# Minibinder changes against a bacterial RNA-binding S4 domain-containing protein

The target was a bacterial RNA-binding S4 domain-containing protein.

Target sequence: MTDGAGAGKVRLDKWLWAARFFKTRALAAEAIDTGRIEVNGERAKRARLVQAGDTIRVRRPPFEHVVRVTATAEQRGSATVAATLYQETEASSKAREALADQMRAIGPSAFRDQGRPSKKERRDIERWRGRGK

Starting binder sequence: SYLMFAMFLDRLSEISQRDPEAGLRYLYAFADQADRATLRLFWDAYHEMREDGDDDYAPEVFAAIGEVAERYRQQ

Predicted complex (target, then binder):
């Protein structure tokens, strides 16, 4: 496909937000500024332009994603649309799946009954809402 | 820090989708320890997410994020 013919470049912070790696562009920009994002093996600046074929490393502890850009977007669509913007490497995907499996097998309190907040928790919620800090 | 706040928002989204009541508890536990700088992060993120129409949170949890953000505006 010929999507690299001079069109389809977007700013890195916008792409990260559109791909749903960050909830806001501001959070994406901060991740870039603090060295959590690499493009083609180099630390990036937030104004860096990205295009299909670029490799991006995104650090979101405890996970890390290494992805190849397959498309760009100017807007943040649904999660399904966002997933079409990149292809995660097999190694990165397998590492995340293995970690997730370990956490599920070892995560002791994940299945505890959490149906209603306790009396203390309700009091804390009401205090927070009613008094500010 | 921005990193801790971004991680918090991601975790809150995951919890909120499974159990909004647990999401509220997690939010308020984090917010109870928030200093003014962290409240500013709540304010900035809330308003950006509201403008963009983000759908990553249960409605009651998103509303509660906005209530926490309002604390930053208060004198």
């Amino acid at each position: 496909m010929t999507d690299g013919a001079g069109a389809g470049k977007v700013r890195l912070d916008k792409w990260l937000w559109a791909a749903r790696f960050f909830k806001t562009r501001a959070l994406a920009a901060e991740a870039i500024d603090t060295g959590r994002i690499e493009v083609n093996g180099e630390r990036a600046k937030r104004a860096r332009l990205v295009q299909a074929g670029d490799t991006i490393r995104v650090r979101r502890p405890p996970f890390e994603h290494v992805v190849r850009v397959t498309a760009t977007a100017e807007q943040r669509g649904s999660a399904t649309v966002a997933a079409t913007l990149y292809q995660e490497t097999e190694a990165s995907s397998k590492a995340r799946e293995a970690l997730a499996d370990q956490m599920r097998a070892i995560g002791p309190s994940a299945f505890r009954d959490q149906g209603r907040p306790s009396k203390k928790e309700r009091r804390d919620i009401e205090r927070w809402r009613g008094r500010g800090k | 820090s921005y990193l801790m706040f971004a991680m918090f928002l991601d975790r809150l989204s995951e919890i909120s989708q499974r159990d909004p009541e647990a999401g509220l508890r997690y939010l308020y536990a984090f917010a109870d320890q928030a200093d003014r700088a962290t409240l500013r992060l709540f304010w900035d993120a809330y308003h950006e997410m509201r403008e963009d129409g983000d759908d990553d949170y249960a409605p009651e949890v998103f509303a509660a994020i906005g209530e926490v953000a309002e604390r930053y505006r208060q004198q």

All structures were computed rather than measured, as was every verdict on whether a change strengthened, weakened or maintained binding.

## D to S at position 19 and Y to R at position 28

In the starting binder, loop residue D19 had no stable contact with the target. Y28, on helix 2, lay against target I125 and W128 and hydrogen-bonded to R129. With serine and arginine in their places, predicted affinity was about the same, and the starting design was retained. Neither new residue engaged the target and the binder shifted, which suggested that the tyrosine's contacts were dispensable.

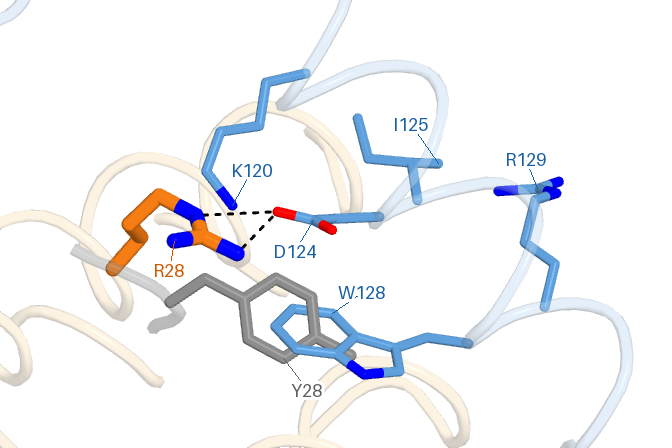
Y to R at position 28 near target K120, D124, I125, W128 and R129, with the old side chain gray, the new one orange and target residues blue. The close-ups each come from a single predicted structure, whose polar contacts are dashed; the discussion ignores those that don't recur across predictions.

## L to T at position 9 and Y to H at position 28

Threonine replaced L9, which rested against target K23 from helix 1, and histidine replaced the tyrosine beside target I125, W128 and R129. The variant ranked far lower than the starting design and was dropped. It could not be placed reliably on the target. Lost hydrophobic packing at position 9 was a possible cause, but neither change was tested alone.

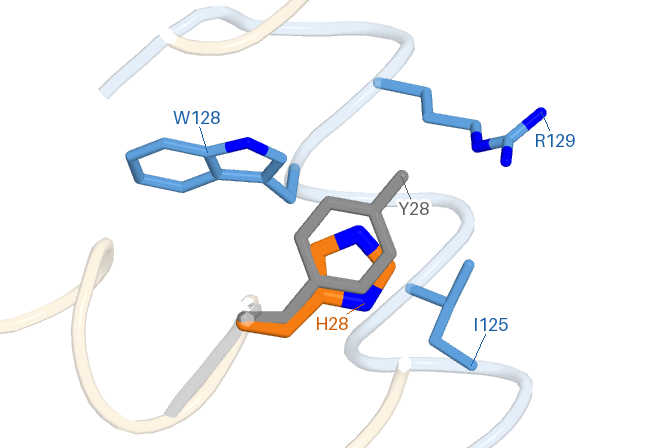
Y to H at position 28, overlaid on the earlier design's pose beside target I125, W128 and R129.

## A to E at position 6

The small A6 on binder helix 1 only grazed target L27. With glutamate there, predicted affinity rose, and the variant became the best design so far. E6 lay against target F22 and formed a salt bridge with R36. The binder shifted, bringing its E48 against target R25 and losing some packing elsewhere. The longer, acidic side chain probably helped by reaching a positive charge and an aromatic surface that alanine could not.

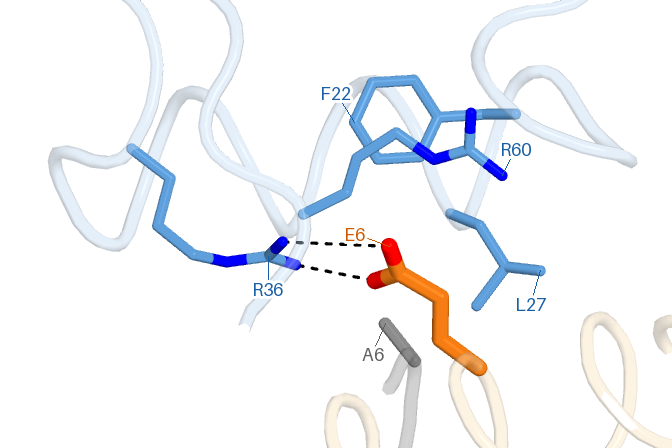
A to E at position 6, with target F22, L27, R36 and R60.

## L to V at position 9 and D to E at position 55

In the design carrying E6, binder L9 brushed target K23 and L27, while loop residue D55 formed a salt bridge with target R20. Shortening the first and lengthening the second lowered predicted affinity, and neither change was kept. V9 contacted target K23, E55 found no lasting partner, and binder D52 lost its hydrogen bond to target W17. Either change may have disturbed the fit despite preserving the chemistry.

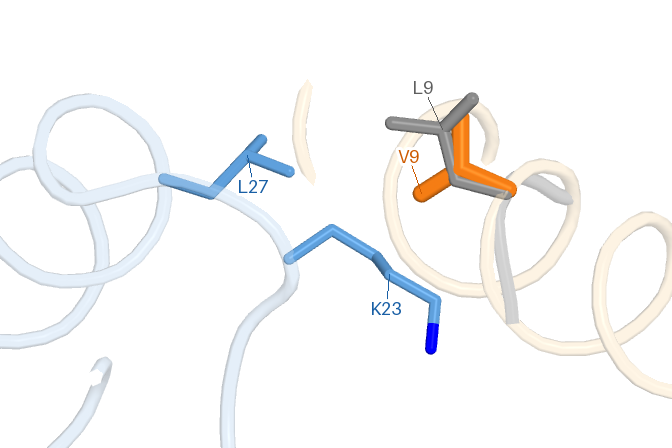
L to V at position 9 beside target K23 and L27, with the old binder overlaid on the new pose.

## Y to R at position 28

Arginine was next introduced alone at binder Y28, which had no stable target contact in the best design so far. Predicted affinity was essentially unchanged, so tyrosine stayed. R28 also found no partner, consistent with a position outside the interface in this pose.

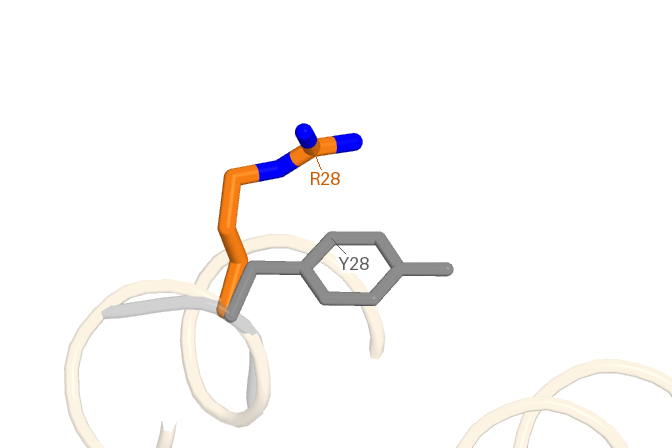
Y to R at position 28, with the old binder overlaid on the new pose and no target residue near enough to draw.

## Y to R at position 2

Y2, at the start of binder helix 1, leaned on target E30. The arginine variant was predicted to bind more weakly than the best design so far and was set aside. R2 still touched E30 but formed no salt bridge, and the binder moved, separating its E48 side chain from target R25. The aromatic ring may have offered better packing than a flexible, charged side chain.

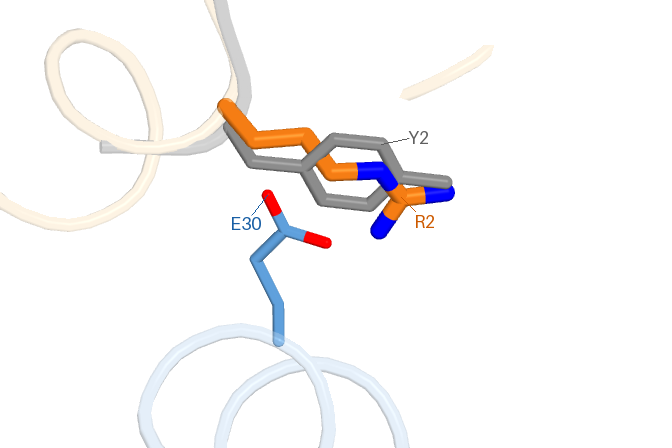
Y to R at position 2 beside target E30, with the old binder overlaid on the new pose.

## A to E at position 37 and A to E at position 63

Binder A37 on helix 3 and A63 on helix 4 had no persistent target contacts. With both changed to glutamate, the variant ranked about level with the best design so far and was not adopted. Neither glutamate engaged the target, probably explaining why the added charge mattered little.

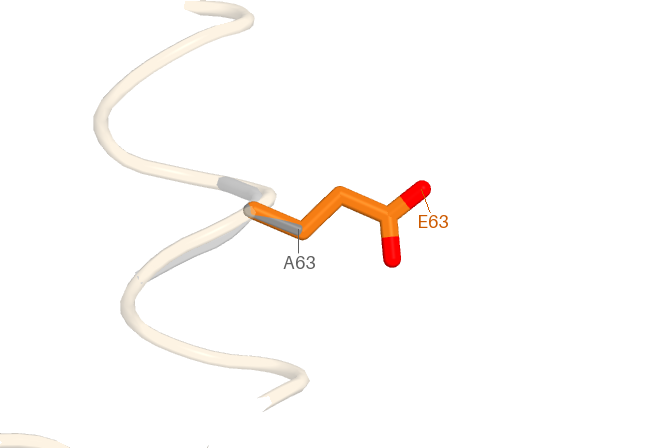
A to E at position 63, with the old binder overlaid on the new pose and no target residue within drawing range.

## E to V at position 48 and D to Y at position 52

On binder helix 3, E48 lay against target T24 and R25 and hydrogen-bonded to the R25 backbone, while D52 touched and hydrogen-bonded to target W17. Predicted affinity fell sharply with valine and tyrosine, and the variant was discarded. No dependable pose emerged. Valine's side chain cannot accept a hydrogen bond, and tyrosine may have crowded W17, but their effects could not be separated.

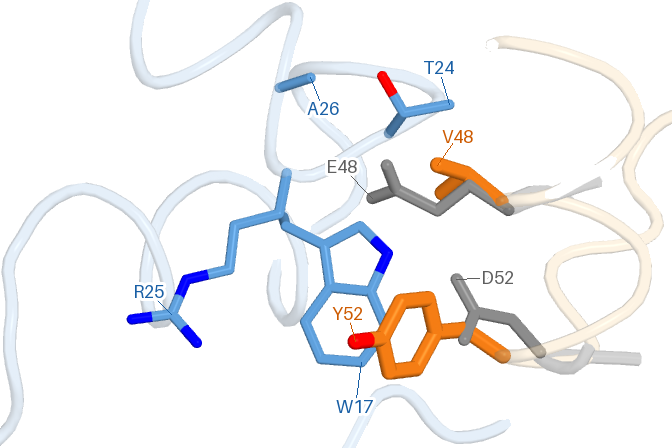
E to V at position 48 and D to Y at position 52, overlaid on the earlier design's pose with target W17, T24, R25 and A26.

## D to L at position 10 and D to E at position 52

Leucine replaced binder D10, which formed salt bridges with target K23 and R60, and glutamate replaced D52 beside target W17. The variant ranked far lower than the best design so far, so both aspartates stayed. L10 still touched K23 and R60 but could not pair with their charges, and E52 met W17 without a hydrogen bond. Packing apparently did not compensate for the lost polar interactions.

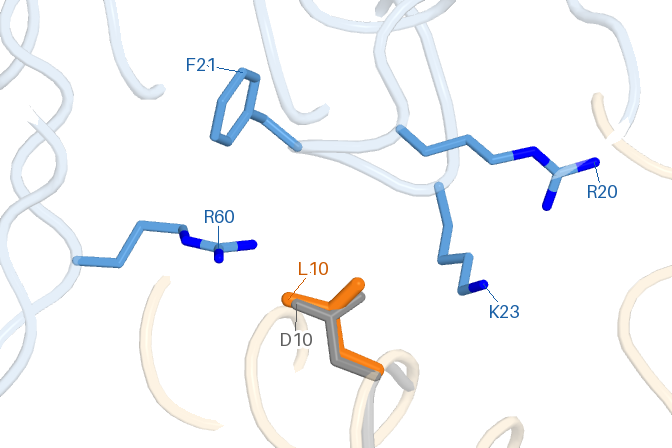
D to L at position 10 among target R20, F21, K23 and R60, with the old binder overlaid on the new pose.

## L to F at position 9

Binder L9, in light contact with target K23 and L27, was enlarged to phenylalanine. Predicted affinity was lower, and leucine was retained. F9 pressed against K23, but the binder shifted and its D52 lost the hydrogen bond to target W17. The ring may have been too bulky to fit without disturbing other contacts.

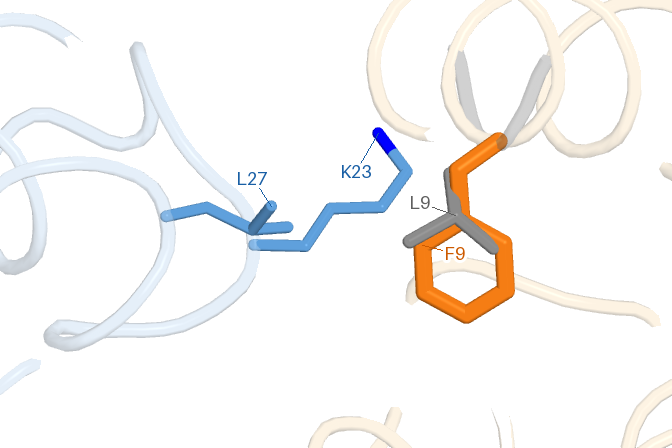
L to F at position 9 beside target K23 and L27, with the old binder overlaid on the new pose.

## E to K at position 6 and D to E at position 54

This variant reversed the charge of binder E6, the partner of target F22 and R36, and lengthened D54, which only skimmed target R76. It was predicted to bind far more weakly and was rejected. Its placement on the target was uncertain. Repulsion between lysine and R36 would fit the earlier gain from glutamate, although the loop change may have contributed.

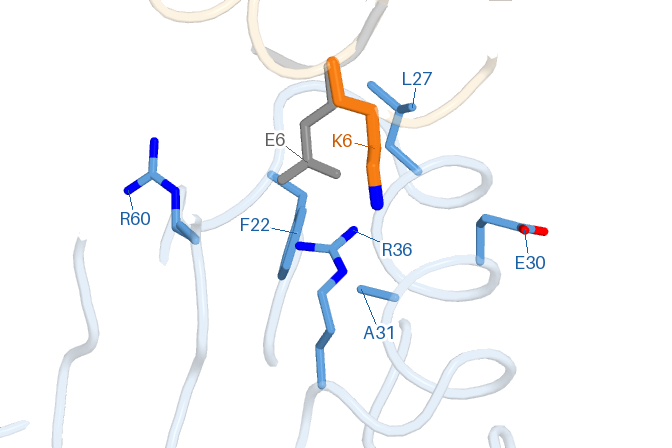
E to K at position 6, overlaid on the earlier design's pose near target F22, L27, E30, R36 and R60.

## D to S at position 55

Serine removed the charge that paired binder D55 with target R20. Predicted affinity held about steady, and the change was not kept. S55 made no lasting contact, but the pose shifted and binder D54 took over the salt bridge to R20. The neighboring acid seemed to cover the loss.

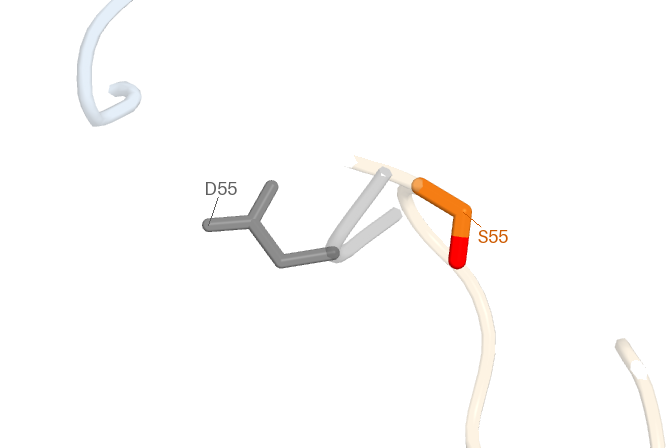
D to S at position 55, with the old binder overlaid on the new pose and no target residue close enough to show.

## D to N at position 10 and Y to L at position 57

Binder D10 paired with target K23 and R60, while loop residue Y57 only brushed K23. With asparagine and leucine, the variant ranked lower than the best design so far and was dropped. N10 barely reached K23 and R60, and L57 had no stable contact. The binder shifted, losing its D52 hydrogen bond to target W17 and its D56 packing against K23. Losing the charge at position 10 was again a plausible cause, though not an isolated one.

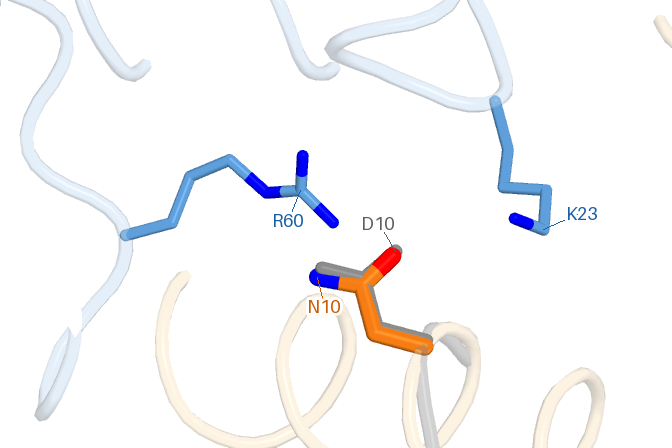
D to N at position 10 beside target K23 and R60, with the old binder overlaid on the new pose.

## A to R at position 45

A45 on binder helix 3 made only glancing contact with target T24. Arginine there gave far lower predicted affinity, so alanine stayed. No reliable pose was available to explain the result. A long, positive side chain may have been crowded by T24 or repelled by target K23.

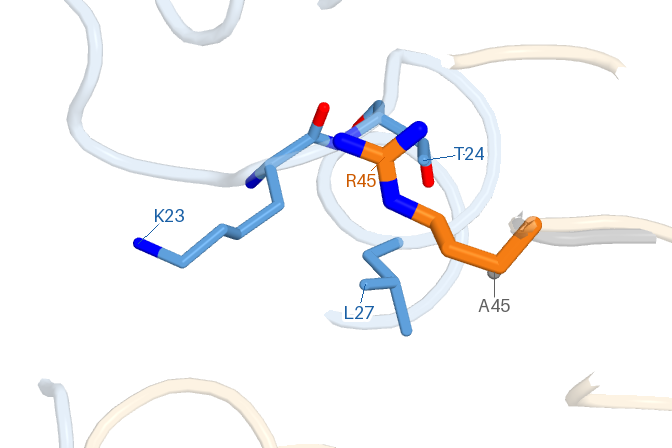
A to R at position 45, overlaid on the earlier design's pose with target K23, T24 and L27.

## L to V at position 9 and E to Q at position 48

Valine again replaced binder L9 near target K23 and L27, while glutamine replaced E48, which held target T24 and R25. Predicted affinity fell steeply, and neither change was carried forward. V9 contacted K23, and Q48 kept T24 but lost R25, including the backbone hydrogen bond. The earlier variant containing V9 had suffered less, hinting that the carboxylate at position 48 mattered.

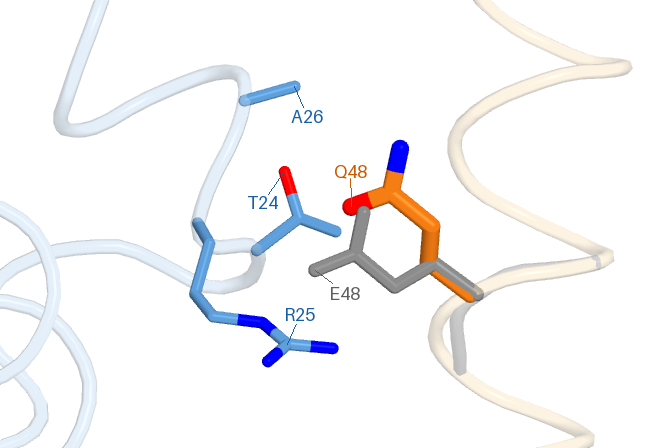
E to Q at position 48 beside target T24, R25 and A26, with the old binder overlaid on the new pose.

## E to H at position 48

Here the only change was histidine in place of binder E48, the partner of target T24 and R25. The variant ranked far lower than the best design so far and was discarded. H48 touched only T24 in a shifted pose, and new packing of binder A31, V68 and R71 against target W128 did not compensate. Glutamate's charge and its hydrogen bond to the target backbone probably anchored this region.

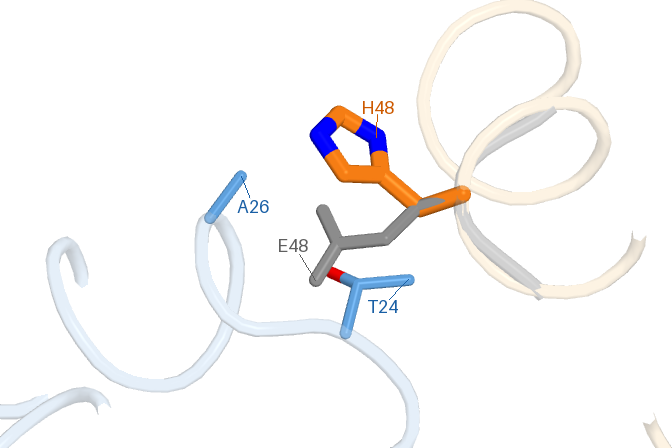
E to H at position 48 beside target T24 and A26, with the old binder overlaid on the new pose.

## M to Q at position 7 and Y to R at position 28

Binder M7 on helix 1 grazed target P61, and Y28 had no stable partner. With glutamine and arginine, the variant was predicted to bind more tightly and became the best design so far. The pose shifted and Q7 hydrogen-bonded to the P61 backbone, while R28 remained unengaged. Because arginine alone had made no clear difference, the gain probably came from glutamine, whose amide can donate a hydrogen bond that methionine's side chain cannot.

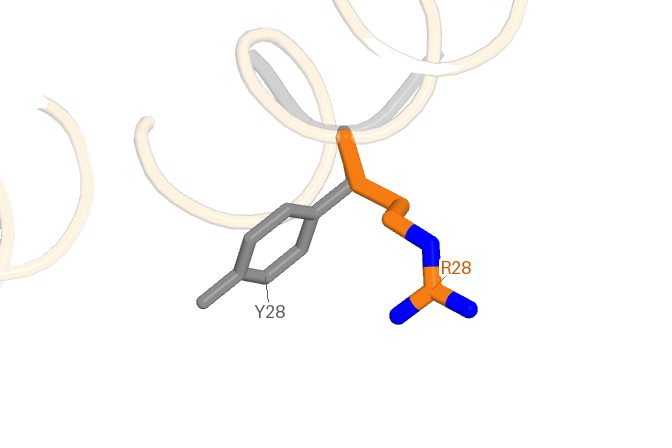
Y to R at position 28, with no target residue near enough to draw.

## D to L at position 52 and Y to F at position 57

In the design carrying Q7, binder D52 lay against target W17 and formed a salt bridge with target R25, while Y57 skimmed target K23. Predicted affinity fell with leucine and phenylalanine, and neither was kept. L52 still touched W17 but lost the salt bridge, and F57 rested against K23. The binder shifted, bringing helix 2 against target W128. The lost charge pair may have outweighed the added packing, though the changes were not tested separately.

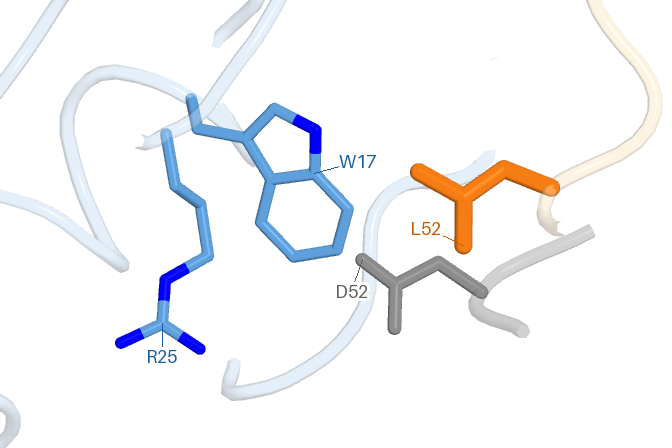
D to L at position 52, with target W17 and R25.

## The final design: A to E at position 6, M to Q at position 7 and Y to R at position 28

The best design overall carried these three changes. It ranked far higher than the starting design, and its interface was predicted with confidence.

Final binder sequence: SYLMFEQFLDRLSEISQRDPEAGLRYLRAFADQADRATLRLFWDAYHEMREDGDDDYAPEVFAAIGEVAERYRQQ

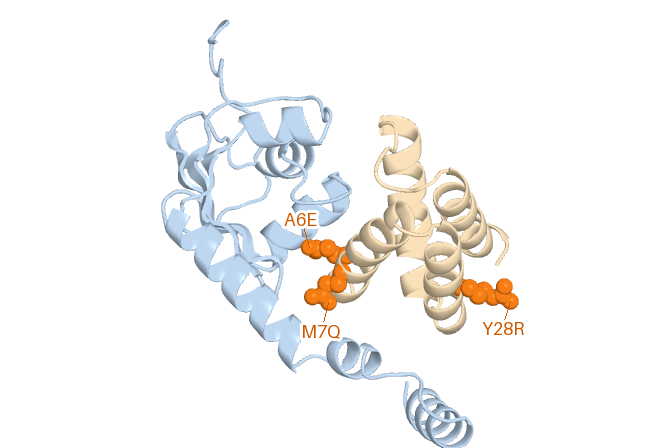
The whole final complex, with the target pale blue, the binder pale orange and side chains that differ from the start as orange spheres.

## What the predictions favored

The predictions favored acidic side chains placed precisely against the target's basic residues. On binder helix 1, these were E6, against target F22 and R36, and D10, paired with target K23 and R60. Binder Q7 supplied a hydrogen bond to the target P61 backbone, with binder L3 packing alongside. Tyrosine was preferred to arginine at position 2, and leucine to phenylalanine at position 9.

On helix 3, the clearest preference was glutamate at position 48, since every variant replacing it ranked far lower. In the final design it hydrogen-bonded to the backbone of target R25 and A26, paired with the R25 charge and joined binder M49 against target T24. Aspartate appeared to suit position 52, beside target W17 and R25, although positions 10 and 52 were only changed in combinations. In the following loop, binder D56 paired with target R20, K23 and R76, while D55 could give way to serine when D54 took its role.

The changes to avoid were arginine at positions 2 and 45, loss of glutamate at position 48 and, less certainly, loss of negative charge at positions 6, 10 and 52. Acids added away from the interface brought no predicted gain, and no variant that added packing against target W128 ranked higher.